The target was a protein from Mycobacteriaceae containing an antitoxin Xre/MbcA/ParS-like toxin-binding domain. Its binding site was a surface of helices and adjoining loops, and the binder was a 117-residue nanobody, numbered sequentially along its chain.

Target sequence: MSTHRVEYLASIFTRAQLARWIGVSPSQTSRWASGVERPGPAAAPALIDLEHVYSRARLVWGEEAARIWLESANAFLGGGRPLDVLLTDGPARVLEALDAEMWGGAA

Starting nanobody: QVQLVESGGGLVQPGGSLRLSCAASRSLSSFKIMGWYRQAPGKERESVASHDSYGYTYYADSVKGRFTISRDNAKNTVYLQMNSLKPEDTAVYYCTTIDRKSGKASWGQGTQVTVSS

The predicted pose of the binder on its target:
């Protein structure tokens, strides 16, 4: 379960990028992806949230645009990156930002 | 398909400056995101700076205070001013955009920046 999630996310964001985001070593994310070790209580919720948000965003824009969106300044988030806000504040604000993108200011 | 053409790369000494340009084939108002990524040899591509359509910016910690993203709407061009360059800034720099309407990503072909020590 967590192993498949990490393997999936690492194929999208790379192991090194995912490690940097969570604040762990690349070797630790490699162990998670291979199934040798499971993410702990601090990392597992963040990985679940990232998979959820990315899954929503990729359905709207596709894989590449979803990654760029997660890694870019966002006005709804006060200039923070969705990826960073997800880690500090959880998914609710990021999902609201994604919804705002889908409605495009309702014009 | 949006076309993005980067320019301004080159060889520079440590402490030097370069300004990268990204000329877009349409108005910058058509993008919700404009940004710069870089990829050094043997490393994965990383976000360097981004600029959303409302003027908010993001900078990677490694470049904060040294690099500035900006734009000239009249020229459909996004810039990355790079000051106090270091050897670790050596990379291919890519311009990227996300179309406001379609949500599709576009990338330039990249421009090489080499900071030799």
């Amino acid at each position: 379960m967590s192993t498949h999630r990490v393997e999936y996310l690492a194929s999208i964001f790379t192991r090194a990028q995912l490690a940097r985001w969570i604040g762990v070593s690349p070797s630790q994310t490699s162990r998670w992806a291979s199934g040798v070790e499971r993410p702990g209580p601090a990392a597992a919720p963040a990985l679940i949230d990232l998979e959820h948000v990315y899954s929503r965003a990729r359905l709207v824009w596709g894989e590449e645009a979803a990654r760029i969106w997660l890694e870019s300044a966002n006005a709804f988030l006060g200039g923070g990156r969705p990826l960073d806000v997800l880690l500090t504040d959880g998914p609710a604000r990021v999902l609201e930002a994604l919804d705002a993108e889908m409605w495009g200011g309702a014009a | 398909q949006v076309q993005l053409v980067e320019s301004g790369g080159g060889l520079v000494q440590p402490g030097g400056s370069l300004r990268l340009s990204c000329a877009a084939s349409r108005s910058l108002s058509s993008f919700k995101i404009m940004g710069w990524y870089r990829q050094a040899p043997g490393k994965e591509r990383e976000s360097v700076a981004s600029h959303d359509s409302y003027g908010y910016t993001y900078y990677a910690d490694s470049v904060k205070g040294r690099f500035t993203i900006s734009r000239d709407n009249a020229k459909n061009t996004v810039y990355l001013q790079m000051n106090s360059l270091k050897p670790e800034d050596t990379a291919v720099y890519y311009c990227t955009t996300i179309d406001r309407k379609s949500g599709k990503a576009s990338w330039g072909q990249g421009t090489q920046v080499t900071v030799s020590s």

All structures and binding outcomes were predicted in silico by modelling the interface, and none was measured. In the starting complex, the nanobody's CDR1 and CDR3 lay against the target helix bearing Ala65, Ile68 and Trp69, while CDR2 covered the target loop from Ser72 to Arg81. The framework added hydrogen bonds to target Thr14, Glu64 and Glu71. Each variant was made from, and compared with, the best design so far, termed the reference.

The first variant, p.Ile33Asp + p.Tyr56Met, was predicted to weaken binding greatly. Ile33 in CDR1 had rested on target Trp69 and Ser72, and Tyr56 in CDR2 on target Ala75, Gly78 and Gly79. The variant could not be placed reliably. Burying a carboxylate beside tryptophan may have been costly, although the replacements were not separated.

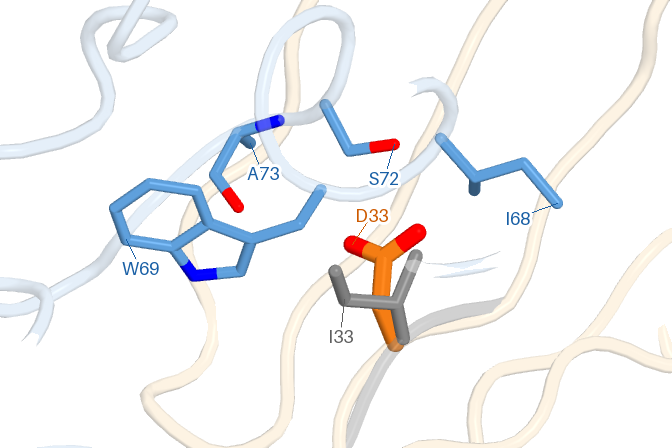
Close-up of p.Ile33Asp overlaid on the earlier pose, with the old side chain gray, the new one orange and target Ile68, Trp69, Ser72 and Ala73 blue. The close-ups each come from a single predicted structure, whose polar contacts are dashed; the text goes by what most predictions agree on, which may be fewer bonds.

In CDR1, p.Lys32Pro was predicted to strengthen binding and became the reference. Lys32 had formed a salt bridge with target Glu101, whereas proline only grazed target Trp61. In CDR3, however, Ile98 gained packing on Trp61, and Gly103 gained a backbone hydrogen bond with target Gly62. Proline may have stiffened CDR1 and let CDR3 settle, outweighing the loss of the salt bridge and of framework Tyr37's packing on target Glu71.

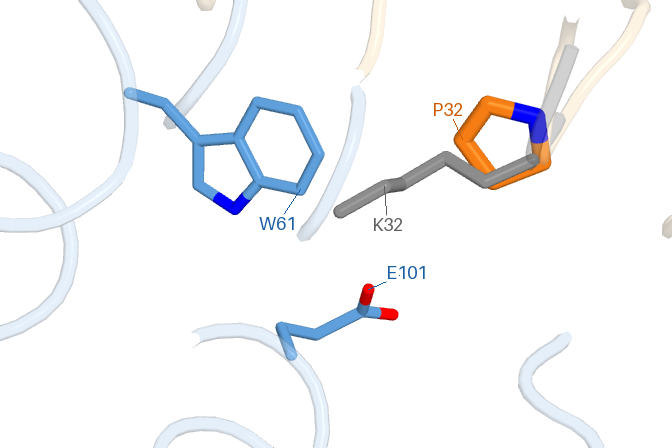
Close-up of p.Lys32Pro with target Trp61 and Glu101.

The pair p.Ser50Val + p.Ile98Phe was expected to hurt severely. Ser50 in CDR2 had hydrogen-bonded to the backbone of target Ala73, and Ile98 had fitted among target Trp61, Ala65, Ile68 and Trp69. No dependable pose emerged. Valine lacks the hydroxyl and phenylalanine needs more room, so either could have been responsible.

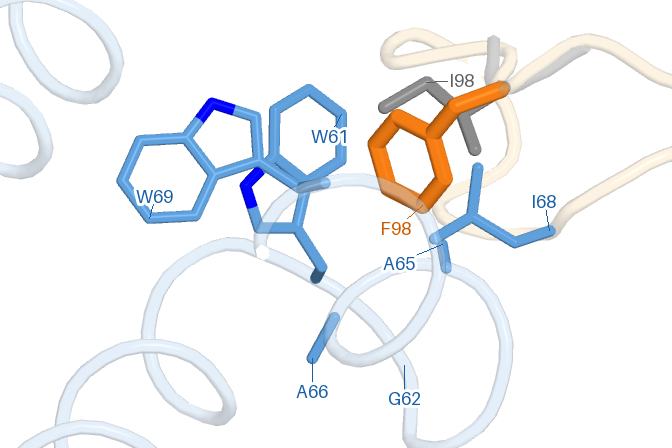
Overlay of p.Ile98Phe on the earlier pose, with target Trp61, Ala65, Ile68 and Trp69.

With p.Asp52Pro + p.Lys104Glu, the nanobody was a better predicted binder, and both replacements were carried forward. In CDR2, Asp52 had hydrogen-bonded to the backbone of target Ala75, while proline packed along target Ala73, Asn74 and Ala75. Position 104 in CDR3 stayed peripheral. The binder's Ile33 lost its packing on target Trp69, and Tyr56 loosened from the loop. A compact ring plausibly suited this stretch of small residues, but the charge reversal may also have contributed.

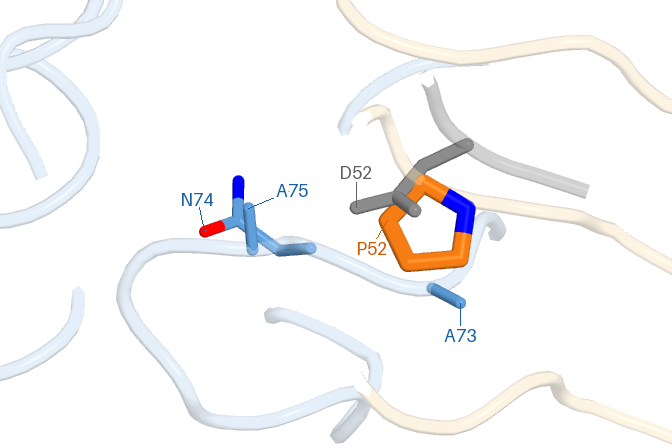
Close-up of p.Asp52Pro with target Ala73, Asn74 and Ala75.

The variant p.Ser53Pro + p.Ala105Pro was a much poorer predicted binder. Ala105 in CDR3 had packed on target Glu64 and Ala65, but proline there kept no stable contact. The nanobody shifted, bringing position 53 in CDR2 from the edge of target Ala75 onto target Glu101. Either proline could have distorted its loop.

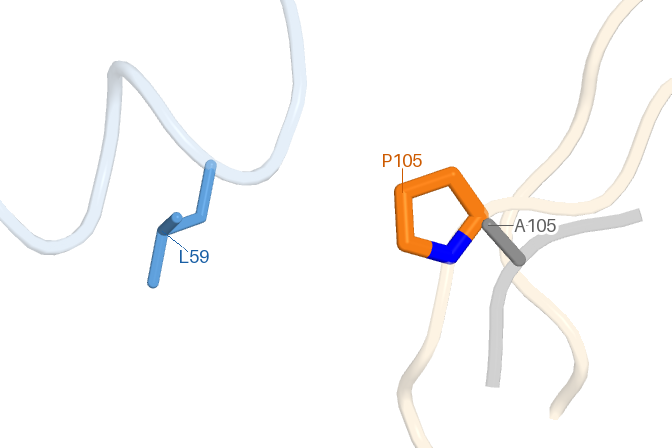
Close-up of p.Ala105Pro near target Leu59, with the old binder laid onto the new pose.

Predicted binding was essentially unchanged by p.Tyr54Glu in CDR2, and the reference was retained. Tyrosine had packed on target Ala75, whereas glutamate only brushed target Ala75 and Ala107. The binder's Tyr56 gained a backbone hydrogen bond with target Gly78, and its Arg100 lost packing on target Gly104. The ring at position 54 therefore appeared dispensable.

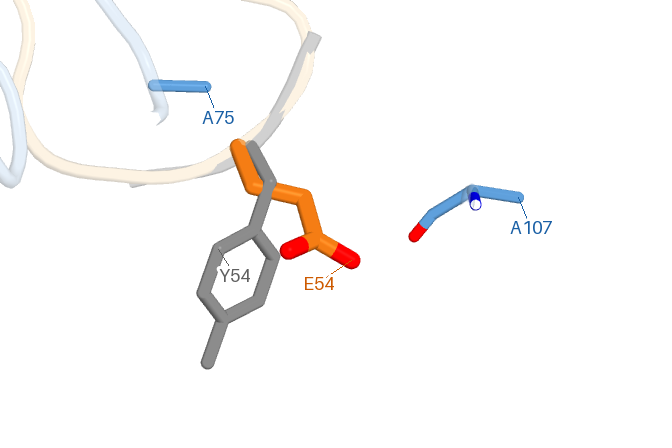
Close-up of p.Tyr54Glu with target Ala75 and Ala107.

A large loss of binding was predicted for p.Tyr56Val + p.Tyr58Lys, both in CDR2. Tyr56 had by then only skimmed the target loop, but Tyr58 had packed on target Ala73 and Arg81. The variant's position was uncertain. An aromatic ring can lie favorably against arginine, whereas lysine would bring a like charge, making position 58 the likelier, though unproven, cause.

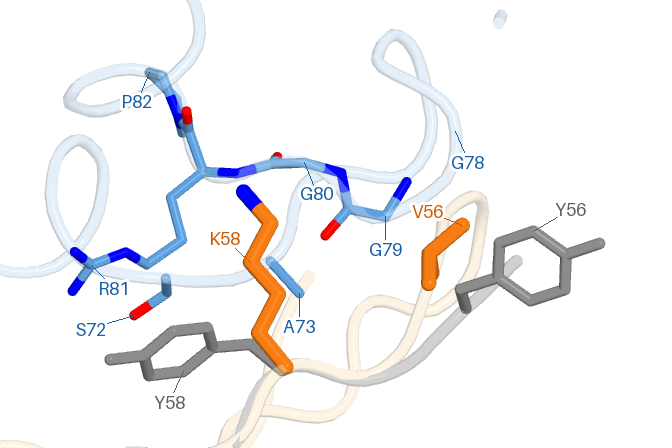
Overlay of p.Tyr56Val + p.Tyr58Lys on the earlier pose, with target Ala73, Gly78, Gly79 and Arg81.

On its own, p.Pro52Phe was predicted to weaken binding sharply. Proline had fitted against target Ala73, Asn74 and Ala75, and phenylalanine left no credible arrangement of the complex. Hydrophobicity alone was apparently insufficient here, where small size or backbone constraint probably mattered.

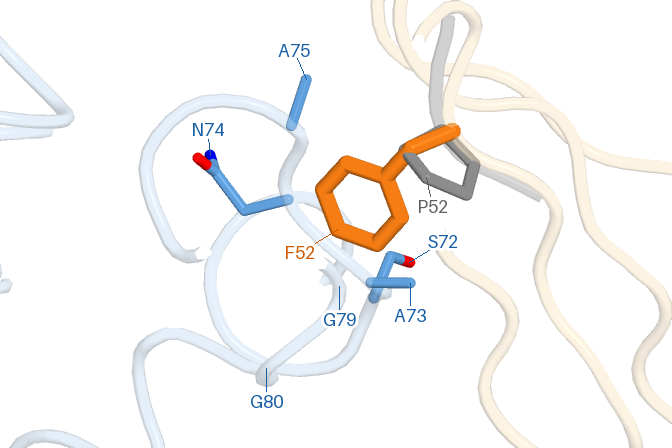
Overlay of p.Pro52Phe on the earlier pose, with target Ser72 to Ala75.

The combination p.Pro52Asp + p.Arg100Ser was expected to hurt. Aspartate recovered its hydrogen bond to the backbone of target Ala75, and the binder's Tyr56 settled back onto the loop, but proline's broader packing was lost. In CDR3, Arg100 had formed a salt bridge with target Glu101, whereas serine made no lasting contact. Either loss could have accounted for the decline.

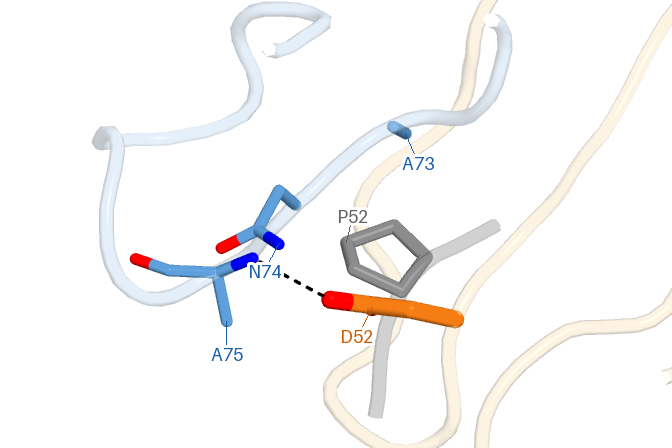
Close-up of p.Pro52Asp with target Ala73, Asn74 and Ala75.

The single replacement p.Ile33Asn gave a far poorer predicted binder. Isoleucine had packed on target Ser72, while asparagine hydrogen-bonded to the backbone of target Ala73 in a displaced pose. The binder's Pro52, Tyr58 and Ile98 lost packing on target Asn74, Ala73 and Trp61, respectively. A nonpolar side chain at position 33 seemed to help hold the surrounding contacts in register.

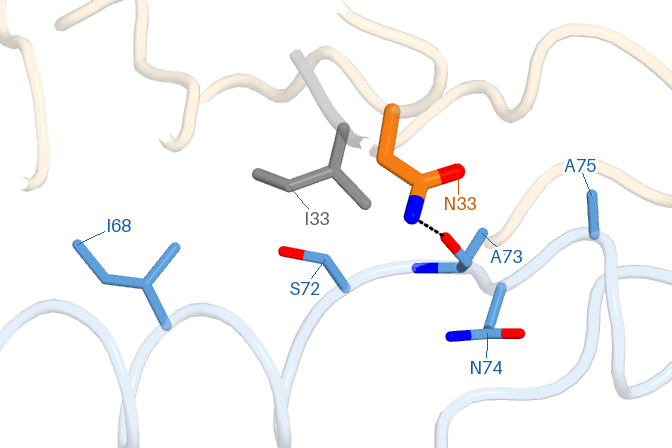
Close-up of p.Ile33Asn with target Ile68 and Ser72 to Ala75.

Binding was predicted to weaken greatly with p.Pro52Phe + p.Thr96Asp. Pro52 had lain along the target loop, and Thr96 in CDR3 had lightly touched target Ile68. No reliable complex was obtained. Because phenylalanine alone had done the same, little could be learned about the aspartate.

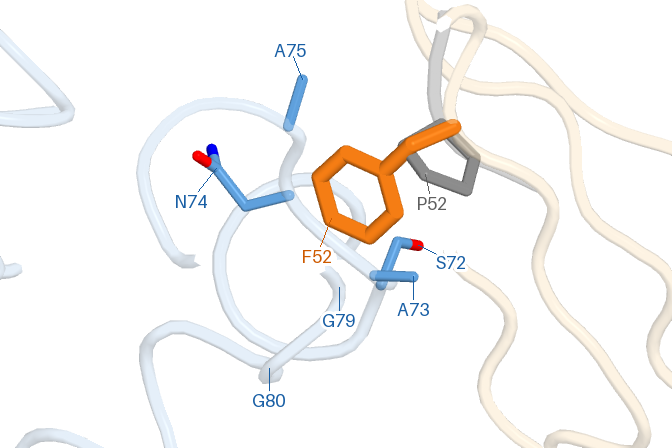
Overlay of p.Pro52Phe on the earlier pose, with target Ser72 to Ala75, Gly79 and Gly80.

Replacing both acquired prolines, in p.Pro32Lys + p.Pro52Met, was expected to hurt badly. Pro32 had only skirted target Trp61 and Glu101, while Pro52 had packed on target Ala73 to Ala75, and the new pose was unreliable. Lysine had been compatible with a defined pose at the start, which cast more suspicion on the long methionine.

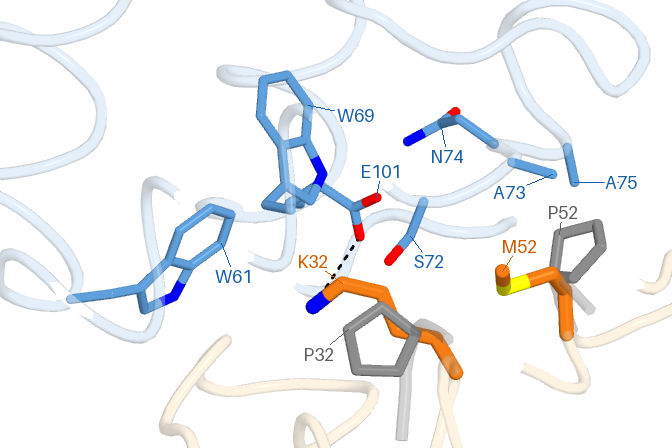
Close-up of p.Pro32Lys + p.Pro52Met with target Trp61, Trp69, Ser72 to Ala75 and Glu101.

The variant p.Ser53Ala + p.Thr96Arg was predicted to weaken binding substantially. Ser53 and Thr96 had made only marginal contact with target Ala75 and Ile68, respectively, so lost contacts hardly explained the absence of a dependable pose. A long, charged arginine may have been difficult to accommodate against the helix.

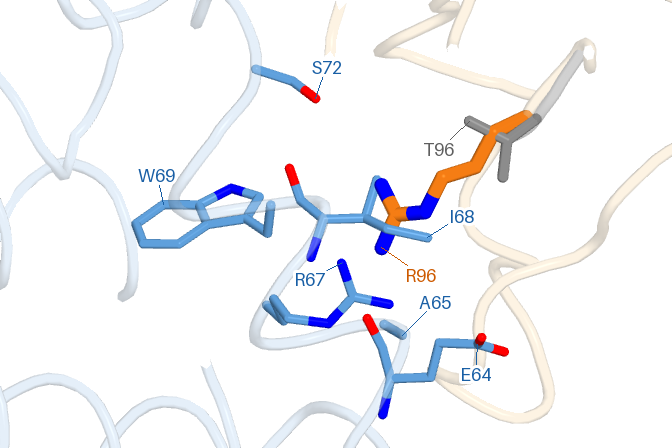
Overlay of p.Thr96Arg on the earlier pose, with target Glu64, Arg67, Ile68 and Trp69.

For p.Tyr58Thr + p.Arg100Trp, the prediction was a much poorer binder. The replacements removed both the ring lying on target Ala73 and Arg81 and the charge paired with target Glu101. The variant could not be positioned with confidence, and the individual costs remained unresolved.

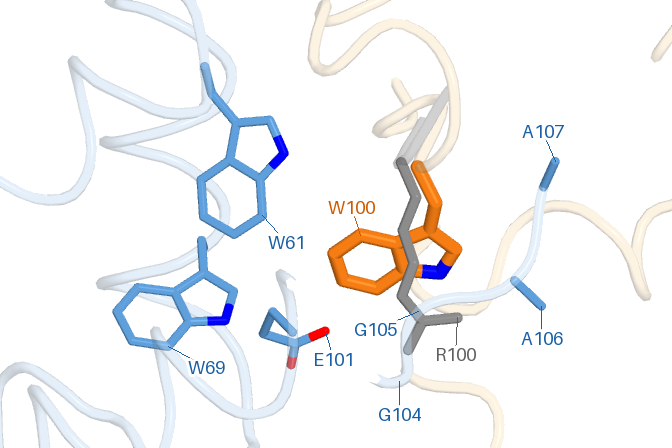
Close-up of p.Arg100Trp with target Trp61, Trp69, Glu101, Gly104 and Gly105.

In CDR1, p.Ile33Tyr was expected to hurt. Tyrosine kept the packing on target Ser72 and extended to target Ile68, but the binder's Ile98 lost its own contact with Ile68. The larger ring may thus have competed with a neighbor for the same surface.

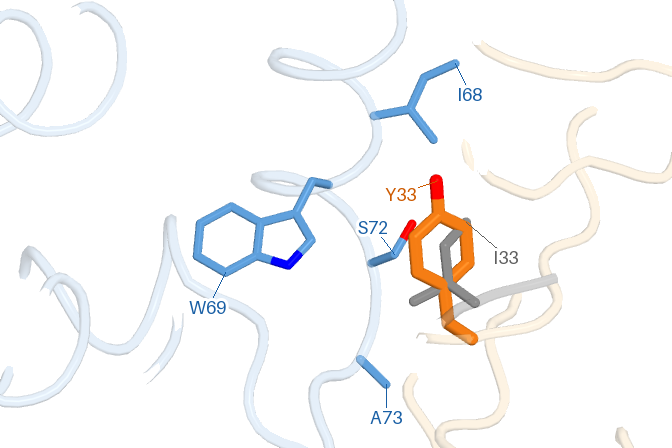
Close-up of p.Ile33Tyr with target Ile68, Trp69, Ser72 and Ala73.

In CDR3, p.Arg100Ile was predicted to weaken binding. The salt bridge with target Glu101 and the packing on target Gly104 gave way to contact with target Trp61, which the binder's Ile98 no longer packed against. This isolated replacement suggested that a long, positive side chain served the position better than additional hydrophobic surface.

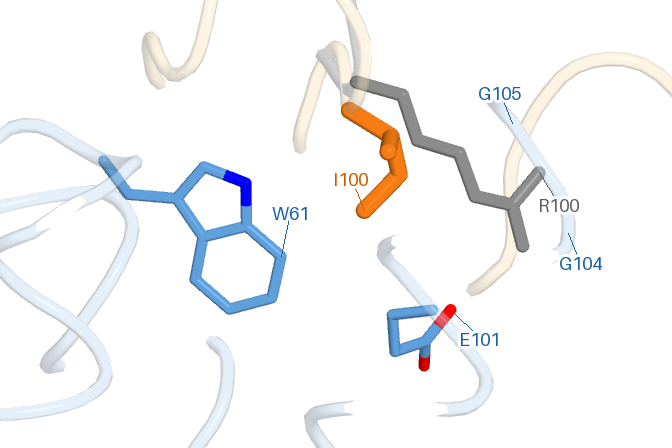
Close-up of p.Arg100Ile with target Trp61, Glu101, Gly104 and Gly105.

The pair p.Pro32Tyr + p.Glu104Ser produced a markedly poorer predicted binder. Unlike the lightly touching proline, tyrosine packed on target Trp69 and Glu101 and hydrogen-bonded to target Asn74 and Glu101, while position 104 stayed marginal. However, the binder's Arg100 lost its salt bridge, Pro52 lost much of its packing, and framework Arg45 approached the like charge of target Arg67. Tyrosine may have gained its contacts at the expense of more useful ones, although it was not tested alone.

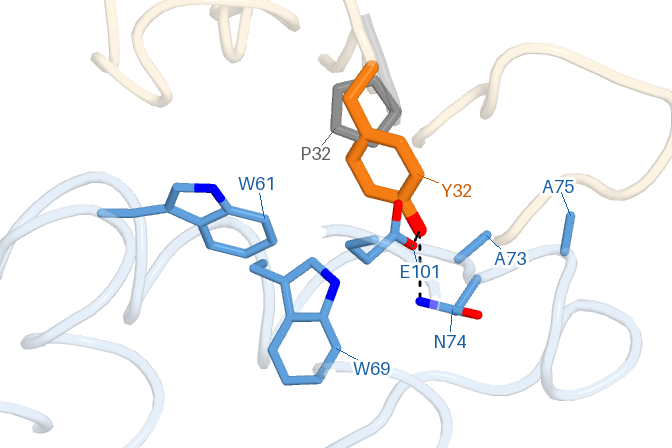
Close-up of p.Pro32Tyr with target Trp61, Trp69, Asn74 and Glu101.

Severe harm to binding was expected from p.Pro32Lys + p.Tyr56Ile. Pro32 had only grazed target Trp61 and Glu101, and Tyr56 the loop around target Gly78 and Gly79, yet no trustworthy pose remained. These light contacts did not explain the result, and altered loop conformation was one possibility.

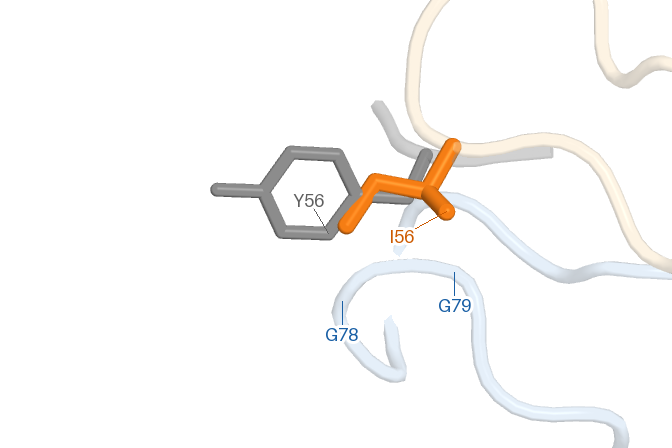
Close-up of p.Tyr56Ile with target Gly78 and Gly79.

The variant p.Ile33Leu + p.Gly103Ser was predicted to strengthen binding and became the reference. Leucine kept the packing on target Ser72 and regained target Trp69. In CDR3, serine preserved glycine's backbone hydrogen bond with target Gly62, while adding a hydrogen bond to the backbone of target Val60 and packing on target Trp61. The binder's Arg100 lost its packing on target Gly104 but kept its salt bridge. Both modest changes plausibly refined the fit, and neither could be credited alone.

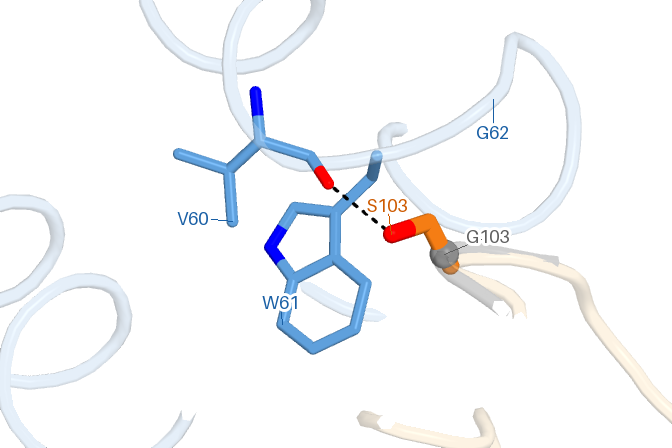
Close-up of p.Gly103Ser with target Val60, Trp61 and Gly62.

The best design overall therefore carried p.Lys32Pro + p.Ile33Leu + p.Asp52Pro + p.Gly103Ser + p.Lys104Glu. It was a far better predicted binder than the starting nanobody, and its interface was modelled with confidence.

Final nanobody: QVQLVESGGGLVQPGGSLRLSCAASRSLSSFPLMGWYRQAPGKERESVASHPSYGYTYYADSVKGRFTISRDNAKNTVYLQMNSLKPEDTAVYYCTTIDRKSSEASWGQGTQVTVSS

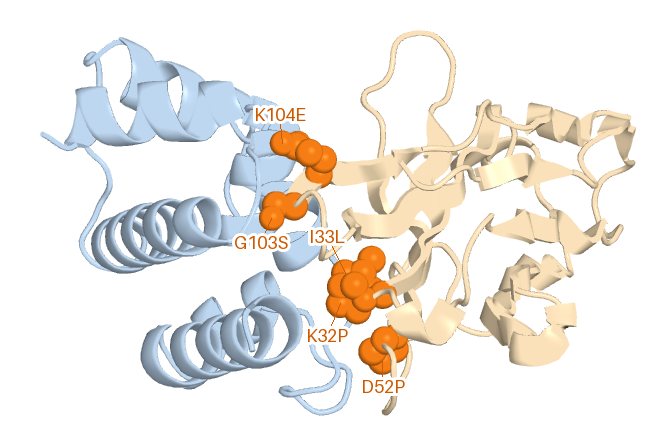
The whole final complex, with the target pale blue, the binder pale orange and side chains differing from the start as orange spheres.

Taken together, the predictions favored medium-sized aliphatic side chains at binder positions 33 and 98, covering the target surface formed by Trp61, Ala65, Ile68, Trp69 and Ser72. Along the target loop from Ser72 to Arg81, the best design used Ser50 for a backbone hydrogen bond, a compact Pro52 for packing and an aromatic Tyr58 against target Arg81. Proline was favored at binder position 32 and arginine at 100, opposite target Glu101, while a small polar Ser103 fitted beside target Val60 to Gly62. Framework Tyr37, Glu44 and Trp107 kept their hydrogen bonds to target Glu71, Thr14 and Glu64, respectively, but were never varied. Binder position 54 tolerated glutamate.

The predictions disfavored polar or aromatic residues at binder position 33, bulk at 52 and loss of the positive charge at 100. On the weaker evidence of paired replacements, they also argued against charge at 96, added bulk at 32 or 98, proline at 53 or 105, and removal of the tyrosines at 56 and 58. New contacts were generally not enough when they displaced the packing or charge pairing of neighboring residues.